A methionine on a loop, beside a patch of small and greasy helical side chains, marks the site we are looking at. It belongs to a bacterial STAS domain-containing protein, and our binder is a nanobody. Every structure and effect on binding here comes from computer prediction, not experiment.

The target: MSQFKFMSYERQGDGLCLRFKNLRPSELEIQDSFQEIKKIIADEKANKVALSLGPNMECMYSVFLGKIISLQRQLNDLGGKLAVCHVSPQVKSIFAACKLDDRFCFTEDFPSALLALNK

The starting nanobody, numbered sequentially along its chain: QVQLVESGGGSVQPGGSLRLSCVVSGYTDSVLYNGWFRQVPGKGLEWVSGIRRYTGKTYYADSVKGRFTISQDNAKNTVYLQMNSLKPEDTAMYYCAALSFYEETEEVEFYWGKGTQVTVSS

In silico complex, binder last:
Amino acid sequence: MSQFKFMSYERQGDGLCLRFKNLRPSELEIQDSFQEIKKIIADEKANKVALSLGPNMECMYSVFLGKIISLQRQLNDLGGKLAVCHVSPQVKSIFAACKLDDRFCFTEDFPSALLALNK
Amino acid sequence: QVQLVESGGGSVQPGGSLRLSCVVSGYTDSVLYNGWFRQVPGKGLEWVSGIRRYTGKTYYADSVKGRFTISQDNAKNTVYLQMNSLKPEDTAMYYCAALSFYEETEEVEFYWGKGTQVTVSS
Repeated sequence: MSQFKFMSYERQGDGLCLRFKNLRPSELEIQDSFQEIKKIIADEKANKVALSLGPNMECMYSVFLGKIISLQRQLNDLGGKLAVCHVSPQVKSIFAACKLDDRFCFTEDFPSALLALNK
Repeated sequence: QVQLVESGGGSVQPGGSLRLSCVVSGYTDSVLYNGWFRQVPGKGLEWVSGIRRYTGKTYYADSVKGRFTISQDNAKNTVYLQMNSLKPEDTAMYYCAALSFYEETEEVEFYWGKGTQVTVSS
């Protein structure tokens, strides 16, 4: 049985779908969540990842945005791809301001994310 | 280094208007975005509005669209939030924020003011 406290996941073909169990995490919980994501990716030997930020996940911490950026880099370095779904207007506005919106694959939901990961 | 000071809060009746100001000192070229957030006691921090510093493009939460307007005066290093048609549910502590992005290290950093109270009651 998985003992991941902060993340749930499911394999769908070559894709790895990830969800946060707590949509209102503290800053420390965000850090721990991304440590879990790293381990899940390694355990599953995955390089195509769909990450859900929903519904209405509150993104109030700079560490959260930095971890998403770092995850993208990690997956690209492995020859893989990140798709991010269920993205709030807040998250979209911040990524656009940082000129990062064209570096990320944003989709509506997991089915769209899985299709995007296979292109 | 980046410091933000909000002002303009107060008490108004429903349907009233207030204009919040946020004076920013210590701007660097890495500050790309300013925003307004609010917090009701016992609840989490809620994003209200944002503005891209260099393009002026604005963004709003659905709960405030059509009633609130964010703007900036870069000559005065000041960000504004015009709040019209205020409702009791707009009662909150309002915080101004600045966001830096450091492309070389890919670091994101938020800077926060101390807040200004808005109270809407009949």

That methionine is the target's Met60, and it rests against the nanobody's framework residues Phe37 and Leu45. Each round mutates the incumbent, our best design so far.

## Round 1

We begin with F101L, E106Y and F110V, all in the binder's CDR3. Phe101 lies against the target's Cys98 and Leu100, Glu106 touches Ile69 and forms salt bridges with Arg73 and Arg103, and Phe110 grazes the surface around Ser62.

Predicted affinity is far lower, and no reliable pose emerges. Losing two rings and a charge could all contribute.

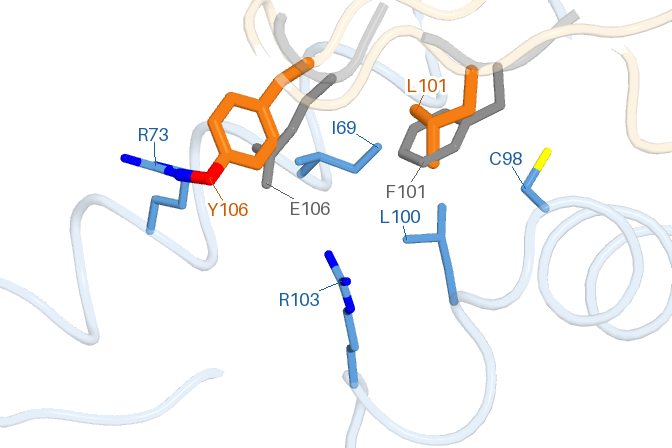
E106Y and F101L near Arg73, Arg103, Cys98 and Leu100, with old side chains gray, new ones orange and target residues blue. The close-ups each come from a single predicted structure, whose polar contacts are dashed; only those that persist from model to model count as bonds in the text.

## Round 2

Next come R52K, Y59H and F110L. In CDR2, Arg52 hydrogen-bonds to the backbone of the target's Ala96 and touches Ala96 and Ala97, while Tyr59 rests on Ser93. Phe110 makes only glancing contact.

The modelled interface deteriorates sharply. With three mutations and no trustworthy pose, we cannot assign blame.

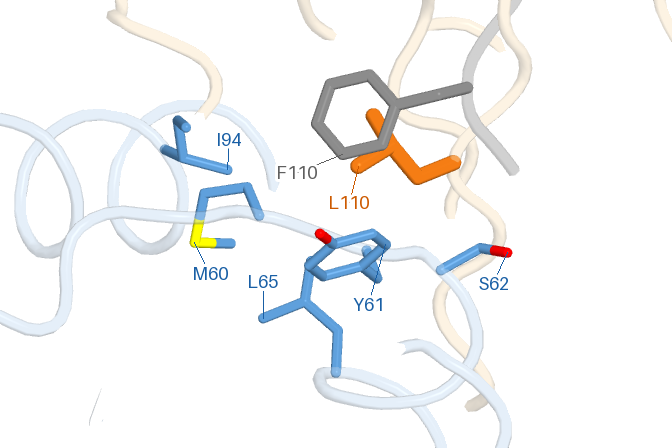
F110L beside the target's Tyr61, Ser62, Leu65 and Ile94.

## Round 3

Now take Y59F, F101V and V108P. Tyr59 meets the target's Ser93, and Phe101 covers Cys98 and Leu100. CDR3's Val108 touches Ser62 and Leu65, with a backbone hydrogen bond to Ser62.

This variant is predicted to bind much more weakly, and its placement is uncertain. Proline may distort the loop and valine may not reach far enough, but neither is isolated.

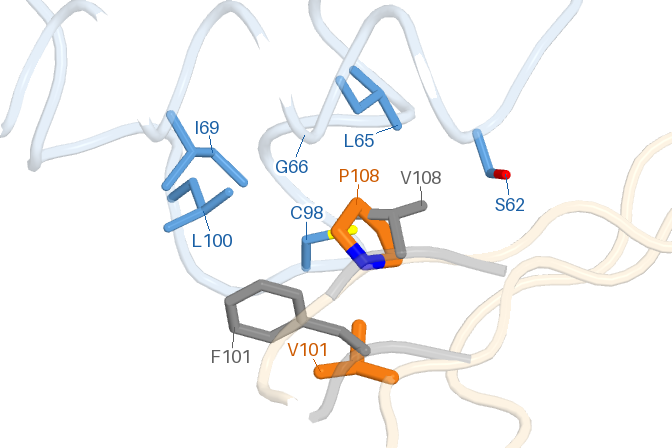
V108P and F101V near the target's Ser62, Leu65, Cys98 and Leu100.

## Round 4

R52M alone replaces the arginine that lies over the target's Ala96 and Ala97 and bonds to the Ala96 backbone.

The modelled interaction gets weaker, with no dependable pose. Methionine is long but uncharged, so perhaps this spot suits something more polar.

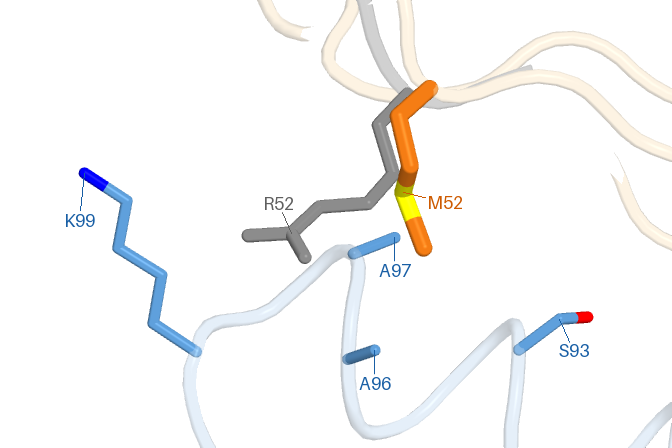
R52M near the target's Ala96 and Ala97.

## Round 5

Here we combine L32E and Y33S in CDR1 with R52N. Leu32 touches the target's Ala97, Tyr33 hydrogen-bonds to Ser93 and covers Ile94 and Ala97, and Arg52 holds Ala96.

Together they are predicted to destabilize the complex severely, leaving no convincing pose. All three surround Ala97, so much of that helix's cover may disappear at once.

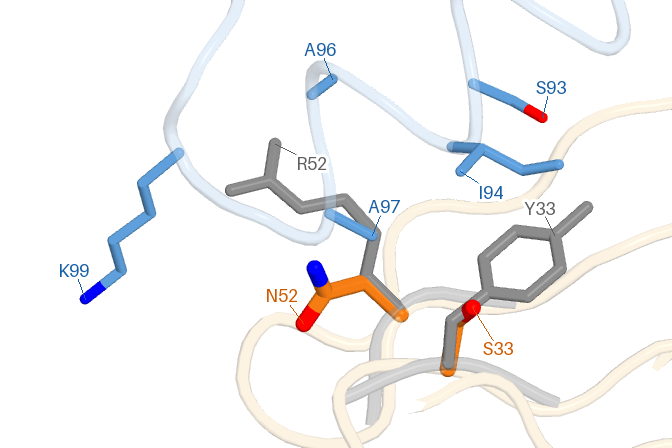
Y33S and R52N, overlaid on the earlier design's pose, near the target's Ser93, Ile94, Ala96 and Ala97.

## Round 6

R52Y puts a ring where arginine meets the target's Ala96 and Ala97.

Predicted affinity is much lower, and again the model cannot settle on a pose. A broad, rigid ring may fit poorly here.

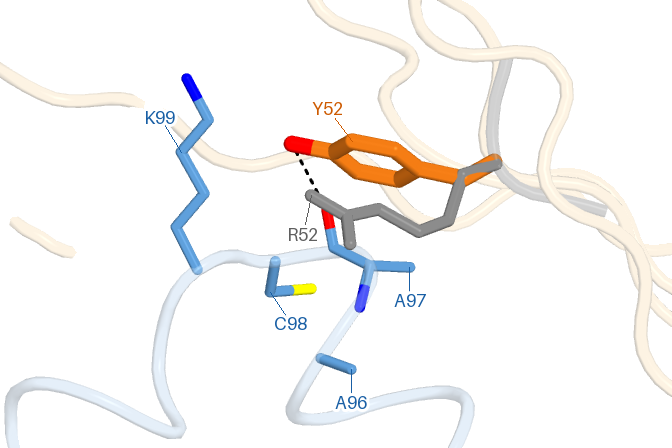
R52Y near the target's Ala96, Ala97 and Lys99.

## Round 7

L32K swaps the CDR1 leucine on the target's Ala97 for a lysine.

The modelled interface improves, and this becomes the incumbent. Lys32 still touches Ala97, plausibly through its hydrocarbon stem, leaving the charge free to face water. Elsewhere, the binder's Leu45 and Trp47 gain backbone hydrogen bonds to Arg24 and Glu58 respectively, while Val108 loses its bond to Ser62. The benefit may come from a small shift of the whole nanobody.

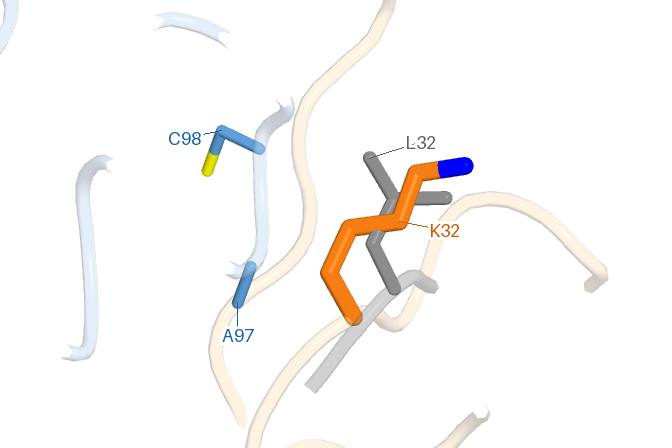
L32K beside the target's Ala97 and Cys98.

## Round 8

E106D shortens the acid that touches the target's Ile69 and pairs with Arg73 and Arg103.

Predicted affinity is essentially unchanged, so we keep the incumbent. Aspartate preserves all those contacts, suggesting that the flexible arginines accommodate either length.

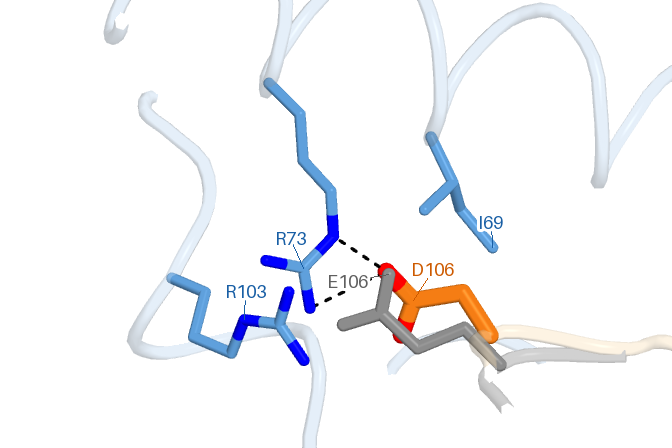
E106D with the target's Ile69, Arg73 and Arg103.

## Round 9

R52E reverses the charge of the residue bonded to the target's Ala96 backbone and lying over Ala97.

The nanobody is predicted to bind more tightly, and we carry Glu52 forward. It touches both alanines but lacks the hydrogen bond, so that bond is dispensable here. The contacts don't explain the gain. An acid might suit the neighbourhood of the target's Lys99 or the binder's new Lys32, though no salt bridge to the target appears.

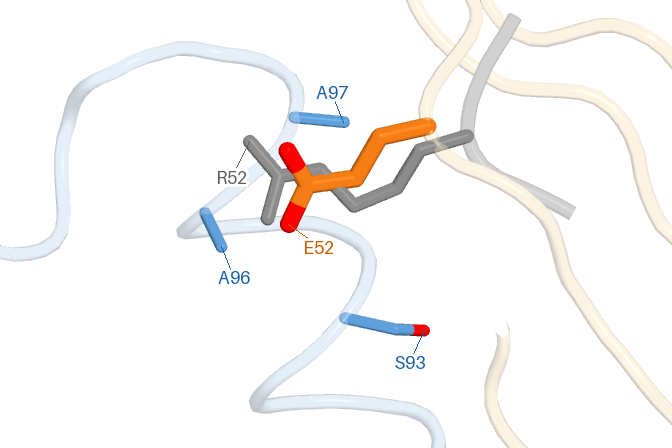
R52E near the target's Ser93, Ala96 and Ala97.

## Round 10

F101Y adds a hydroxyl to the ring covering the target's Cys98 and Leu100.

The modelled interaction stays about as strong, and the incumbent stands. Tyrosine touches the same pair, so the ring probably does the work.

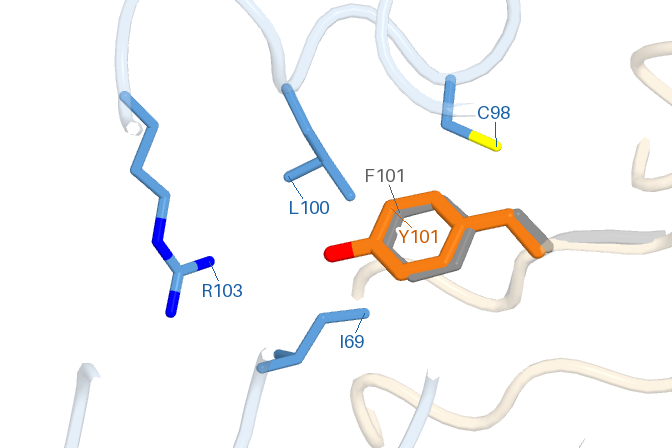
F101Y beside the target's Cys98 and Leu100.

## Round 11

Now S100T joins F101Y and E106D. The binder's Ser100 has no consistent target contact, Phe101 covers Cys98 and Leu100, and Glu106 pairs with the two arginines.

The combination is predicted to stabilize the complex, and all three enter the incumbent. Tyr101 and Asp106 keep their partners, and Thr100 still has none. The binder's Phe110 gains contact with Leu65 as Val108 loses touch with Ser62. Threonine may help shape CDR3, but it is never tested alone, so the credit stays with the trio.

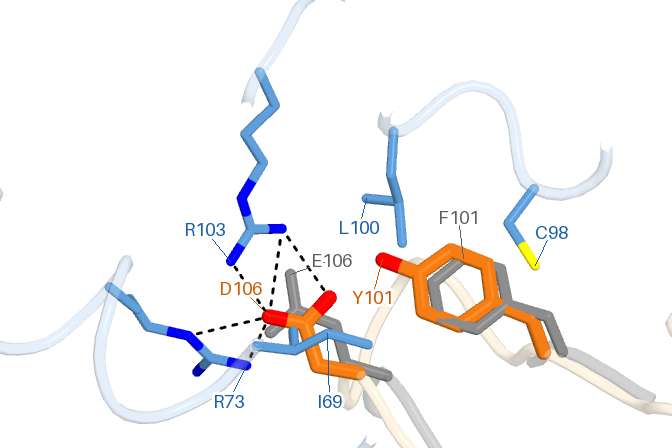
E106D and F101Y with the target's Arg73, Arg103, Cys98 and Leu100.

## Round 12

Consider Y33L, Y59N and F110Y. Tyr33 bonds to the target's Ser93, which Tyr59 also touches. By now Phe110 lies against Cys59, Met60, Tyr61 and Leu65, with a backbone hydrogen bond to Ser62.

The modelled interface deteriorates. Leu33 keeps the packing but loses the hydrogen bond, and Asn59 hardly reaches Ser93. Tyr110 bonds to Gln90 and the Cys59 backbone but gives up Leu65 and Ser62. The new bonds apparently cannot repay the combined losses.

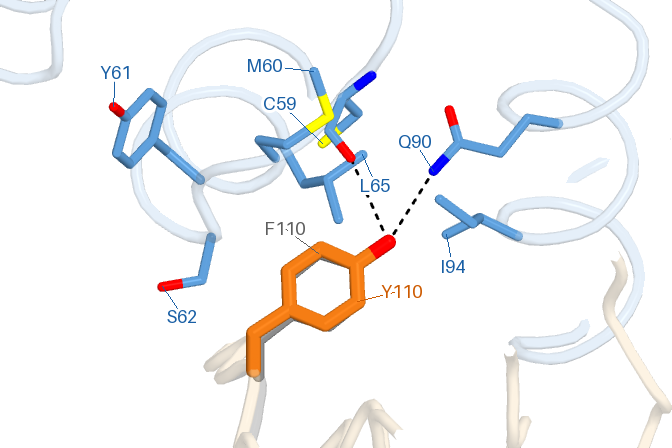
F110Y among the target's Cys59, Met60, Tyr61, Leu65 and Gln90.

## Round 13

We turn to E52I, E109N and F110E. Glu52 sits on the target's Ala96 and Ala97, CDR3's Glu109 brushes Ser62, and Phe110 spans the Met60 loop and Leu65.

This design is predicted to bind more weakly. Ile52 and Asn109 make much the same contacts as before, but Glu110 retains only Ser62, hydrogen-bonding to its backbone. Lost hydrophobic packing is a likely cause, although the other mutations may contribute.

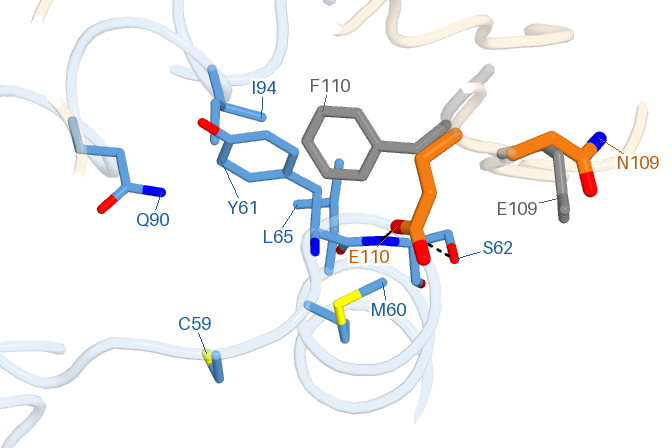
F110E and E109N near the target's Met60, Tyr61, Ser62 and Leu65.

## Round 14

Y59F removes just the hydroxyl from the ring resting on the target's Ser93.

Predicted affinity is lower. Phe59 still touches Ser93, while the binder's Phe110 trades its backbone bond to Ser62 for simple contact. Tyr59 shows no hydrogen bond to the target, so the local contacts leave this loss unexplained.

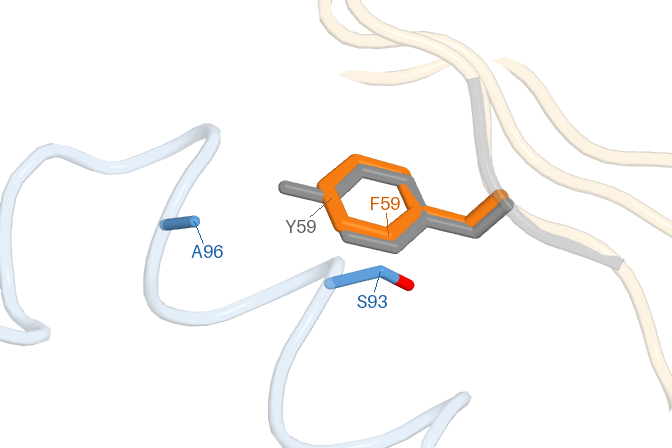
Y59F near the target's Ser93 and Ala96.

## Round 15

Y101N puts a small amide in place of the ring over the target's Cys98 and Leu100.

The modelled interaction gets far weaker. Asn101 touches Cys98 and bonds to its backbone but no longer reaches Leu100, and the binder's Phe110 loses Leu65 and its Ser62 bond. Since phenylalanine and tyrosine both serve here, a broad hydrophobic face seems to matter more than a hydrogen bond.

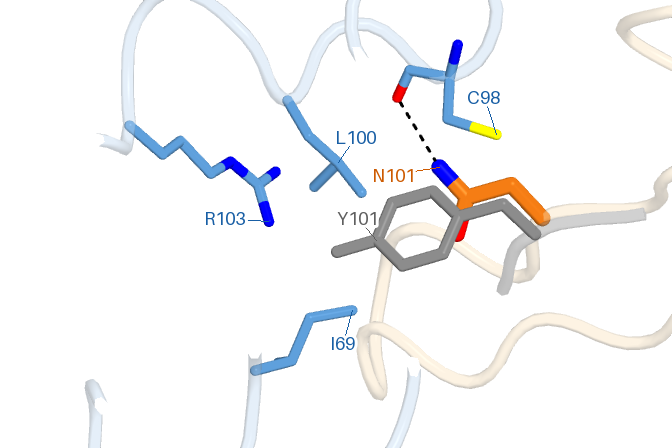
Y101N near the target's Cys98 and Leu100.

## Round 16

Take Y54E and Y59E in CDR2, with L99S in CDR3. Tyr54 has no lasting target contact, Tyr59 rests on Ser93, and Leu99 presses against Ile94.

These mutations are predicted to destabilize the complex greatly. Glu54 gains a salt bridge to the target's Lys99, but Glu59 and Ser99 only skim the surface, and the binder's Tyr33 loses its Ser93 bond and its contact with Ala97. A peripheral charge pair probably cannot replace central packing.

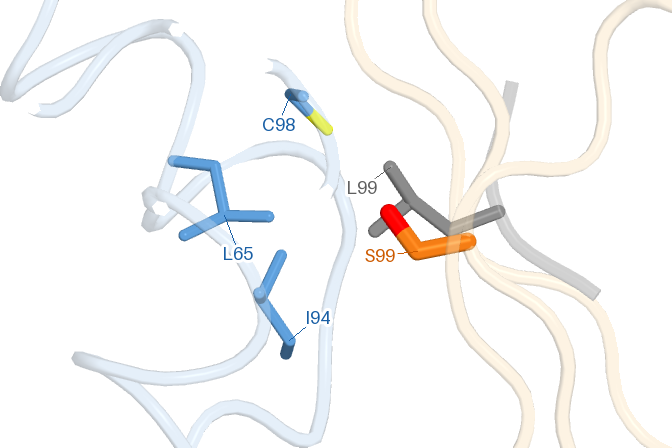
L99S near the target's Leu65, Ile94 and Cys98.

## What this target asks for

Our best design comes from round 11 and carries L32K, R52E, S100T, F101Y and E106D. Its interface is modelled with confidence, and it is predicted to bind far more tightly than the start.

Its sequence: QVQLVESGGGSVQPGGSLRLSCVVSGYTDSVKYNGWFRQVPGKGLEWVSGIERYTGKTYYADSVKGRFTISQDNAKNTVYLQMNSLKPEDTAMYYCAALTYYEETDEVEFYWGKGTQVTVSS

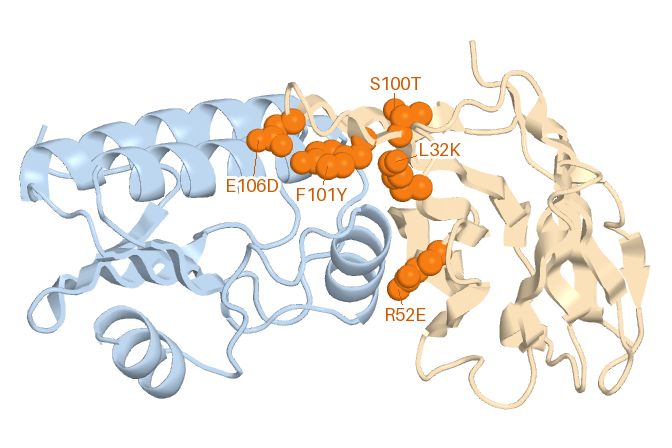
The final complex, with the target pale blue, the binder pale orange and side chains that differ from the start as orange spheres.

The predictions favor a hydrophobic centre. On the binder, that means an aromatic ring at 101 over Cys98 and Leu100 and, judging from combined mutations, Phe110 against the Met60 loop and Leu65, Leu99 on Ile94, and Tyr33 bonded to Ser93. Tyrosine is preferred to phenylalanine at 59. Framework residues Phe37 and Leu45 cover Met60 and Trp47 covers Pro89 and Gln90, though none is varied here.

Around that centre, the predictions favor charges: lysine at 32, glutamate at 52, and either acid at 106 facing Arg73 and Arg103. Thr100 is supported only alongside Tyr101 and Asp106. They argue against methionine or tyrosine at 52, against shrinking the central side chains, and against giving up hydrophobic packing to gain a hydrogen bond or salt bridge.